# Reshaping a nanobody against a DUF218 protein

The starting design was a 118-residue nanobody, modelled with all three of its binding loops (CDRs) against a patch of helices and loops on a DUF218 domain-containing protein from Actinomycetes.

Target sequence: MTAARAVLYPKVDSPGQVNAVVVVAGAADDRYVYARHLAETGVADRVLVSQPSPSGDKSYSASINAYCANSPVVARDGRRIQIECFEPDVSTTEGEATDATRIARERGYDSLLVVTYWGHVSRVRIYFEQCFDGPVYVTDTPRPLSKSRKDALLHETGGYFKAFLKPAC

Starting nanobody: QVQLVESGGGLVQAGGSLRLSCAASGSISSIYSMGWYRQAPGKQRDFLAVIDYYGSADYADSVKGRFTISRDNAKNTAYLQMNSLKVEDTAVYYCAAENVFSLGFDYWGQGTQVTVSS

This is the structural model for those sequences.
Amino acid sequence: MTAARAVLYPKVDSPGQVNAVVVVAGAADDRYVYARHLAETGVADRVLVSQPSPSGDKSYSASINAYCANSPVVARDGRRIQIECFEPDVSTTEGEATDATRIARERGYDSLLVVTYWGHVSRVRIYFEQCFDGPVYVTDTPRPLSKSRKDALLHETGGYFKAFLKPAC
Amino acid sequence: QVQLVESGGGLVQAGGSLRLSCAASGSISSIYSMGWYRQAPGKQRDFLAVIDYYGSADYADSVKGRFTISRDNAKNTAYLQMNSLKVEDTAVYYCAAENVFSLGFDYWGQGTQVTVSS
């Protein structure tokens, strides 16, 4: 009901299969490990990865560039996992949603699973649902991100309202 | 920057069991998978088992049903439970780890000897 409740107690999805897993930028945390796990276990054969701005954290950017350079990954069952990286035109969550969903439409994907951290789930869902006609699922990572509930509330609550009131698409 | 230390090797009679441990330390937050390999003298290093952070595991056909890989993420440790050991399982056993941001196993332990006597 409240924005604080949406940030602290987000709806988290666990679909069996989607056309693509989408990893939004933020930090070089568990989202990349979890996305690899989801792809290896058959949830999707495609991983769309938002590349961080080159002017940001250089170590983070280098890690994501390496992740992107490893496409395709051959899964243990022999499937080819395509990692497609994109740099959003605008380095924001709304920019990620508009570009990732444009790519998804161009590829003919009809369902997405977006991976982010727990405090960001609800805001990411709003933006992706605004920009995509098919099912959008959103998950955090099962390995808990050590992040202050106060910091998440401060950062995400205003953005949650903004996303709702000022749609990206 | 990641160190892997194996333990639990030793001498065991055929039909017996051993449990190997591999403790990881250092910059471990990006480790996607941990695995076990073995190498007998004069032979190539053979894949045995791999497990990802979330518990999805795979095994070489030669050890399916006898070996079980597991991990304890709180301790950053992978285990290889080896049952129904045979003399041909005698080898040096190596732990390996894969970083999610690179392909292949980048980090290797020093190895632990397992000797199976008849």

Residues are numbered sequentially along each chain, not by an antibody scheme. Every structure described here, and every gain, loss or lack of change, was computed rather than measured.

The target helix carrying V33, R36 and H37 lay at the centre of the site. From CDR1, nanobody Y32 leaned on target R36 and H37. In CDR2, D52 hydrogen-bonded to target H37, while Y54 nestled among target V33, Y34, H37 and P142 and hydrogen-bonded to D30. CDR3 supplied E98, which formed a salt bridge with target R36, and the hydrophobic pair V100 and F101, which met target Y32 and Y67. The target's loop residues N70, R76 and R143 offered further footholds.

Each mutant was made from the best design so far, called the current lead, and compared with it. Substitutions always refer to the nanobody.

## S56N+S102P

S56N+S102P scored far below the starting design in predicted binding. S56 in CDR2 had hydrogen-bonded to target R76, and S102 in CDR3 had grazed target N70. The mutant could not be placed reliably on the target, so its contacts were unknown. A lost hydrogen bond or a proline-constrained CDR3 could have been responsible, and neither substitution was kept.

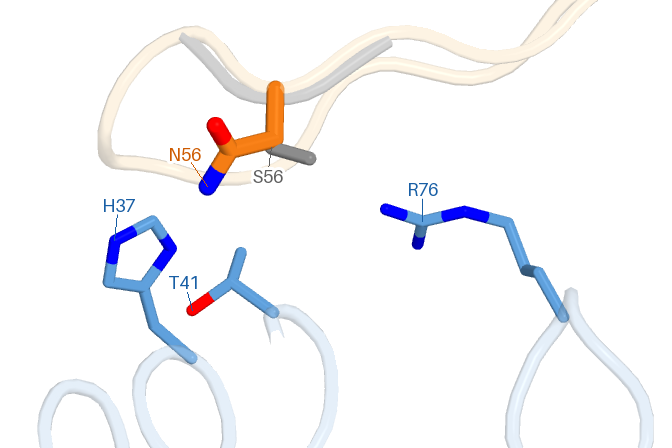
S56N laid onto the earlier design's pose, with the old side chain in gray, the new one in orange and target H37, T41 and R76 in blue. Only one of the repeated predictions is pictured each time, with dashes for its possible hydrogen bonds; the text follows the consensus of the predictions, so the two can differ.

## D58H+L103P

Predicted binding was improved by D58H+L103P. In CDR2, histidine 58 rested against target R76, as the aspartate had. In CDR3, proline 103 kept only a trace of the leucine's contact with target N70. These contacts did not explain the gain. Proline may have steadied the loop, or the flat histidine ring may have suited arginine's flat guanidinium group, but the effects could not be separated. Both substitutions were carried forward.

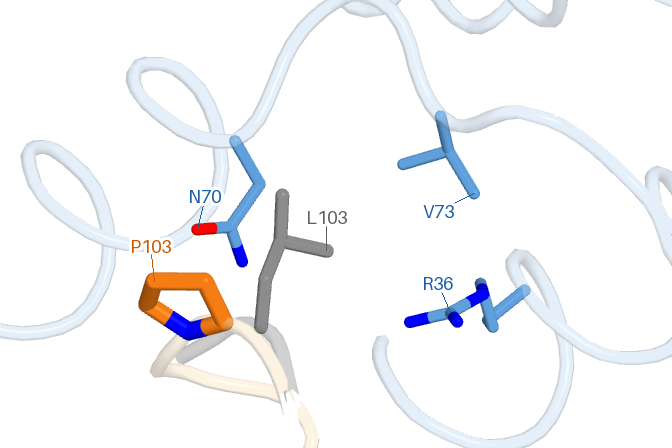
L103P beside target R36, N70 and V73.

## I28T

I28T was predicted to be neutral. Neither isoleucine nor the smaller, more polar threonine made lasting contact with the target from this CDR1 position, which probably explained the indifference. The current lead kept I28.

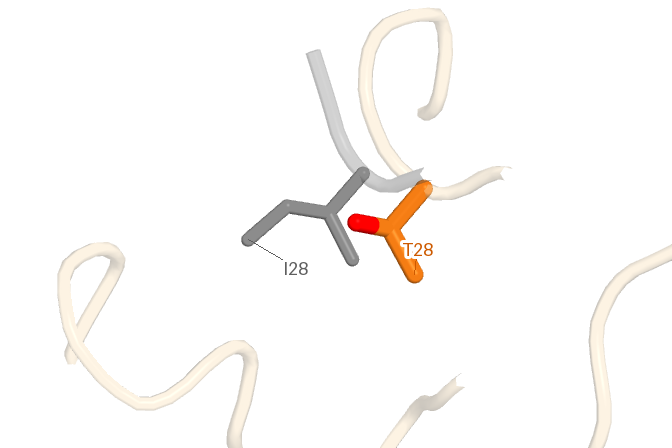
I28T, with no target residue near enough to be drawn.

## F105I

With F105I, predicted binding was essentially unchanged. The CDR3 phenylalanine had only brushed target R76, and isoleucine found no consistent partner. A backbone hydrogen bond appeared between nanobody S102 and target N70 without bringing a net benefit. The ring seemed to contribute little, and the current lead stayed as it was.

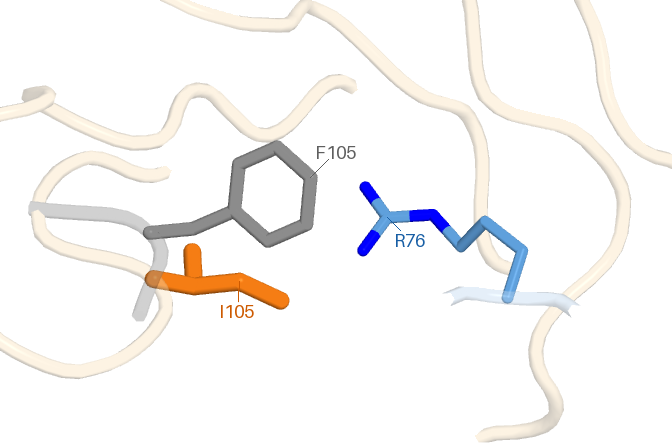
F105I and target R76.

## V50P+Y53H

V50P+Y53H was a much poorer predicted binder than the current lead, for reasons the contacts did not reveal. Proline 50 still lay against target R76, histidine 53 kept the tyrosine's contact with target R143 and added a hydrogen bond, and nanobody F105 settled against target R76. Proline lacks a backbone amide hydrogen and often disrupts beta strands, so it may have disturbed the strand leading into CDR2, although Y53H could also have contributed. The pair was dropped.

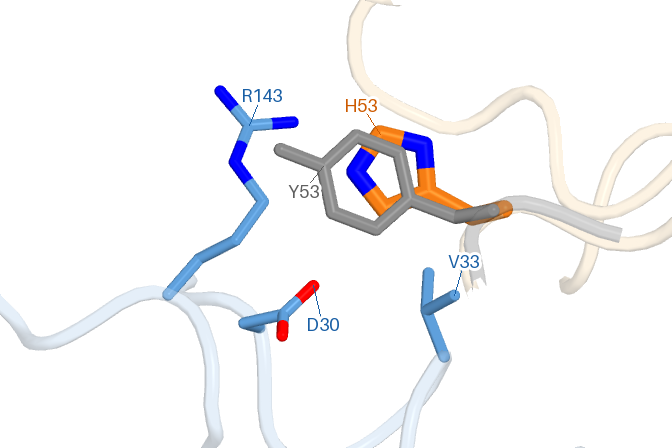
Y53H near target D30, V33 and R143.

## F101T

F101T reduced predicted binding. The phenylalanine in CDR3 had fitted against target Y32, S63 and Y67. Threonine instead touched target A66 and made a backbone hydrogen bond to N70, while nanobody Y54 gained a hydrogen bond to the backbone of target Y34. These additions apparently could not replace a broad aromatic surface lying against the target's tyrosines. F101 was retained.

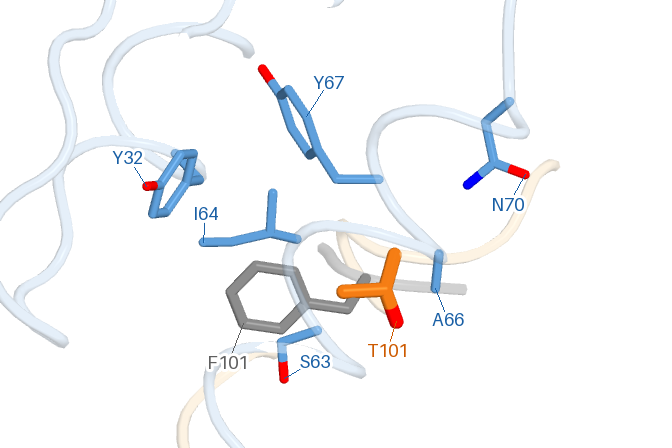
F101T among target Y32, S63, I64, A66, Y67 and N70.

## S30N+H58T+E98Q

The mutant S30N+H58T+E98Q greatly underperformed the current lead in silico. Position 30 lost its faint contact with target V33, threonine 58 scarcely reached target R76, and glutamine 98 kept only a glancing contact with target R36 in place of the salt bridge. Nanobody V100 also came away from target Y67.

New hydrogen bonds involving backbone atoms linked nanobody V100 and S102 to target R36, and nanobody Y54 to target Y34, but did not compensate. Removing the negative charge opposite an arginine was a plausible cause, though it was never tested alone. None of these substitutions was kept.

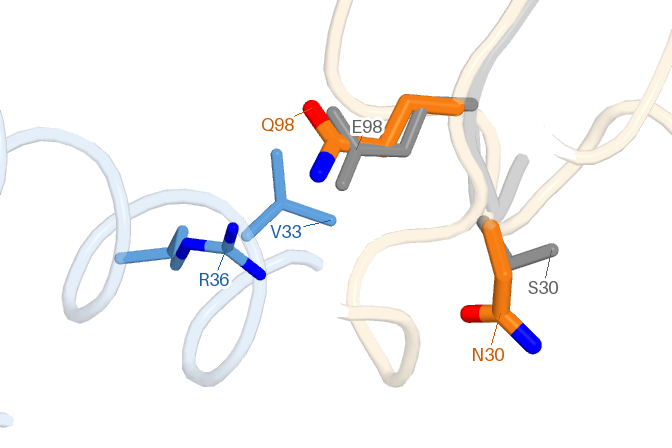
E98Q and S30N with target V33 and R36.

## Y32L

Y32L in CDR1 was predicted to be beneficial. The tyrosine had stretched across target R36, H37 and E40, whereas leucine sat against V33 and R36. A compact hydrophobic side chain may have better matched the valine and the aliphatic stem of the arginine.

Elsewhere, nanobody I31 gained a backbone hydrogen bond to target R143, and nanobody Y54 bonded to the backbone of target Y34. The improvement came despite nanobody E98 now lying near the similarly charged target E40. This mutant became the current lead.

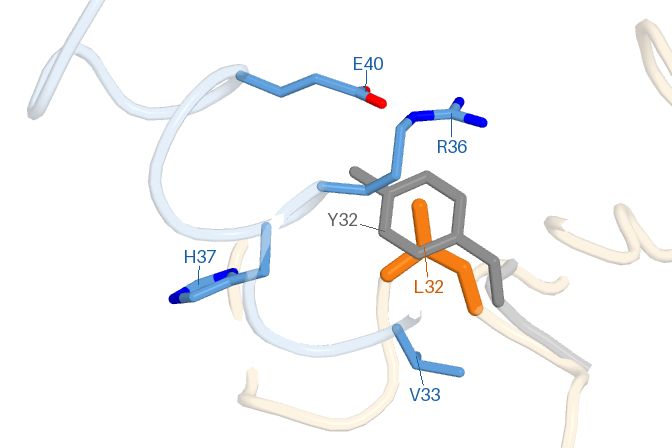
Y32L against target V33, R36, H37 and E40.

## H58E

H58E sharply reduced predicted binding. Glutamate might seem a natural partner for target R76, but it merely lay against the arginine, as histidine had, without forming a salt bridge. The backbone hydrogen bond between nanobody I31 and target R143 disappeared, as did the close approach of nanobody E98 to target E40.

Together with the earlier replacement of aspartate, this suggested that histidine's shape mattered more here than an opposite charge. H58 stayed.

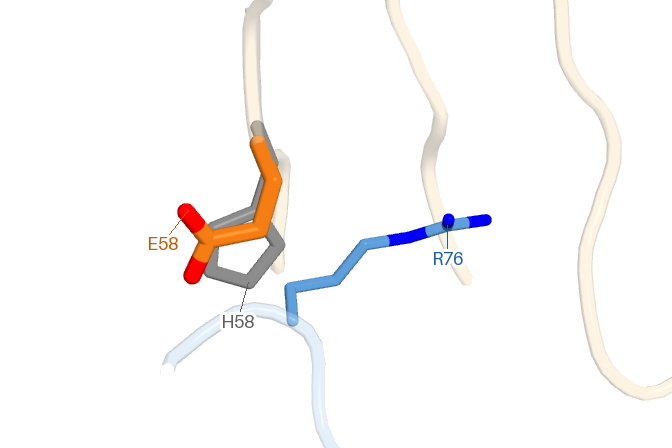
H58E next to target R76.

## V50S+Y53I+F105L

V50S+Y53I+F105L outperformed the current lead in silico. Serine 50 kept little of the valine's contact with target R76, and leucine 105 lost the phenylalanine's light touch on the same residue. Isoleucine 53 took over the tyrosine's place against target R143.

Meanwhile, nanobody framework residue Y37 gained a hydrogen bond to target R76 and nanobody Y54 pressed against target D30, although the bond from nanobody I31 to target R143 was lost. Smaller side chains at 50 and 105 may have let the arginine reach the framework, but no single substitution could be credited. All three entered the current lead.

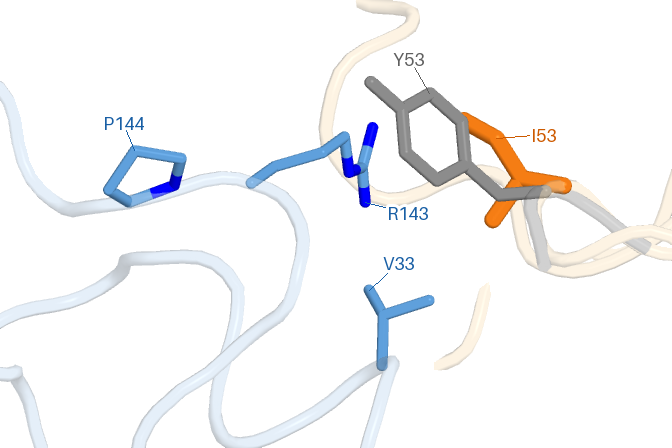
Y53I with target V33, R143 and P144.

## L32V

L32V was predicted to be strongly deleterious. In the current lead, the leucine reached target V33, R36 and H37, but the shorter valine missed H37. CDR2 loosened too: I53 left target R143, and Y54 lost both its close fit against target D30 and its hydrogen bond to the backbone of target Y34. Hydrophobicity alone seemed insufficient, and leucine's reach may have helped seat the neighbouring loop. L32 was retained.

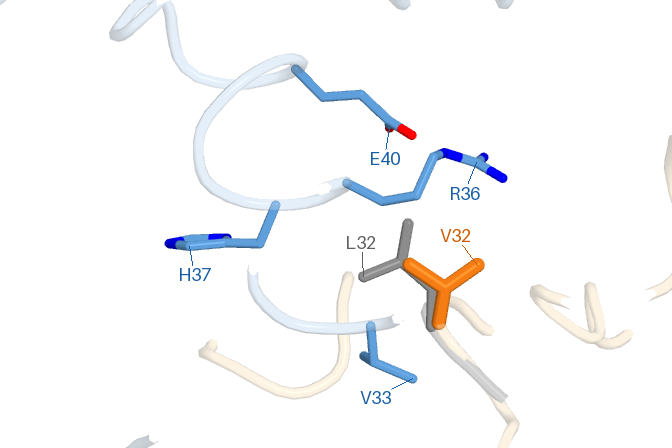
L32V facing target V33, R36, H37 and E40.

## S30L+Y54K

In predicted binding, S30L+Y54K scored far below the current lead. Nanobody S30 had only skimmed target V33, but Y54 had been surrounded by target D30, V33, Y34, H37 and P142, with hydrogen bonds to D30 and the Y34 backbone.

No dependable binding arrangement emerged for the mutant, which was discarded. Loss of the tyrosine was the likelier cause, since a flexible lysine cannot reproduce a rigid ring tipped with a hydroxyl, even with an aspartate nearby. A cost from S30L could not be excluded.

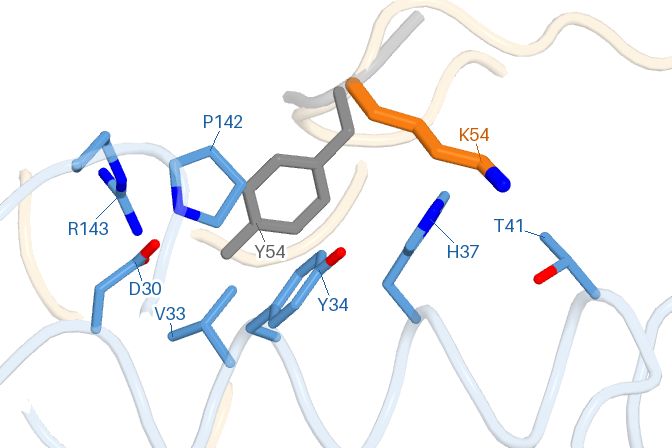
Y54K laid onto the earlier design's pose, among target D30, V33, Y34, H37, T41, P142 and R143.

## V100A

V100A made the nanobody a much poorer predicted binder. The CDR3 valine had bridged target V33, R36 and Y67, and alanine remained nestled against V33 alone. It gained a backbone hydrogen bond to target R36, and nanobody I53 picked up contact with target V33, but neither offset the loss. Valine's branched side chain probably filled a space that alanine could not, and it remained in the current lead.

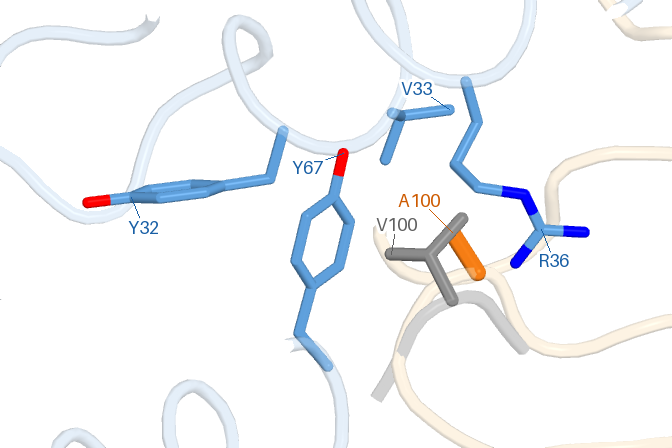
V100A with target Y32, V33, R36 and Y67.

## D52S+Y54H+V100S

Predicted binding was greatly reduced by D52S+Y54H+V100S. Nanobody D52 had hydrogen-bonded to target H37, Y54 had occupied the site around target D30 and Y34, and V100 had joined target V33 and R36 to Y67. The modelled complex was too uncertain for the new contacts to be read. Shrinking all three side chains probably removed too much of the interface, consistent with the result for V100A. The mutant was set aside.

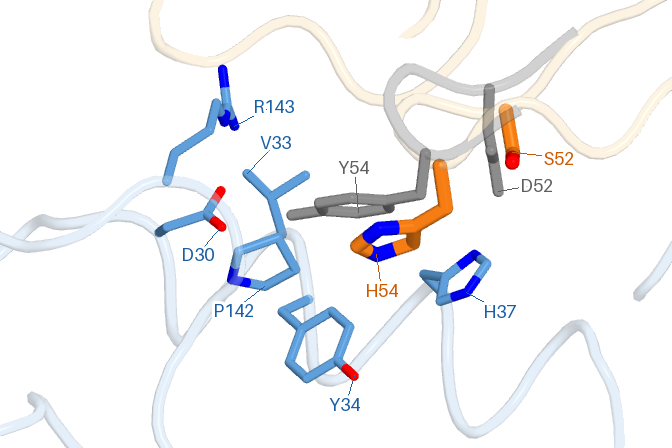
Y54H and D52S laid onto the earlier design's pose, near target D30, V33, Y34, H37, P142 and R143.

## L32Y+H58K+G104R

L32Y+H58K+G104R underperformed the current lead by a wide margin in silico. The restored tyrosine returned to target R36, H37 and E40, giving up V33. Lysine 58 lay against target R76, bringing positive charges together, and arginine 104 found no stable partner where glycine had grazed target N70.

Nanobody Y37 lost its hydrogen bond to target R76, while Y54 lost its snug contact with target D30 and its bond to the target Y34 backbone. Reversing Y32L and adding charge repulsion could both have contributed. None of the substitutions was kept.

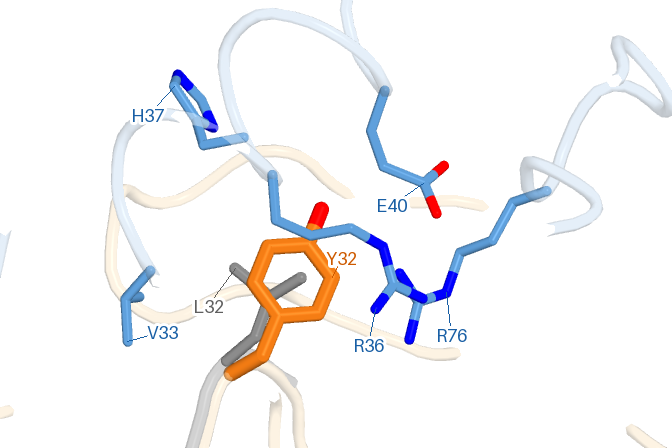
L32Y with target V33, R36, H37, E40 and R76.

## Y32L+V50S+Y53I+D58H+L103P+F105L

The best design overall combined D58H+L103P, Y32L and V50S+Y53I+F105L. It was a far better predicted binder than the starting nanobody, and its interface was modelled with confidence.

Final nanobody: QVQLVESGGGLVQAGGSLRLSCAASGSISSILSMGWYRQAPGKQRDFLASIDIYGSAHYADSVKGRFTISRDNAKNTAYLQMNSLKVEDTAVYYCAAENVFSPGLDYWGQGTQVTVSS

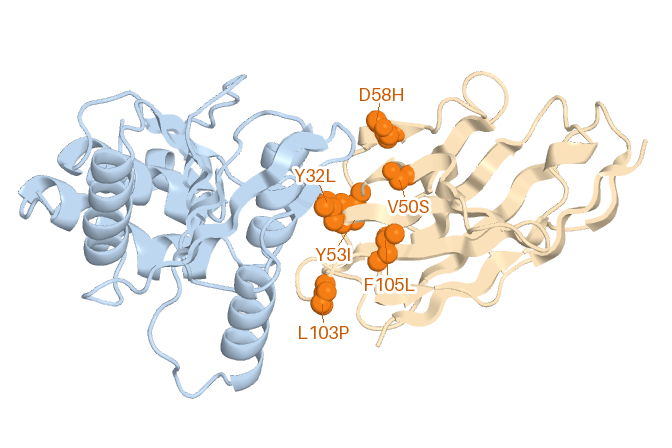
The final complex, with the target in pale blue, the nanobody in pale orange and the side chains that differ from the start as orange spheres.

## What this target wants from a binder

The predictions favored closely fitted hydrophobic side chains around target V33, R36, H37 and Y67. Single substitutions gave the clearest evidence: in the nanobody, leucine was preferred to tyrosine or valine at 32, valine to alanine at 100, and phenylalanine to threonine at 101.

They also favored keeping the nanobody's polar anchors: aromatic Y54 bonded to target D30 and Y34, D52 bonded to target H37, and acidic E98 paired with target R36. These were changed only in combination, so their individual importance was less certain.

Around target R76, the preferred arrangement used nanobody H58 and framework residues Y37 and F47, with smaller residues at 50 and 105. Nanobody I53 and the S29 backbone held target R143.

The predictions argued against shrinking the central hydrophobic residues or placing glutamate at 58 and, more tentatively, against lysine at 58 or proline at 50 or 102. Extra hydrogen bonds repeatedly failed to rescue mutants that had given up a well-fitted side chain.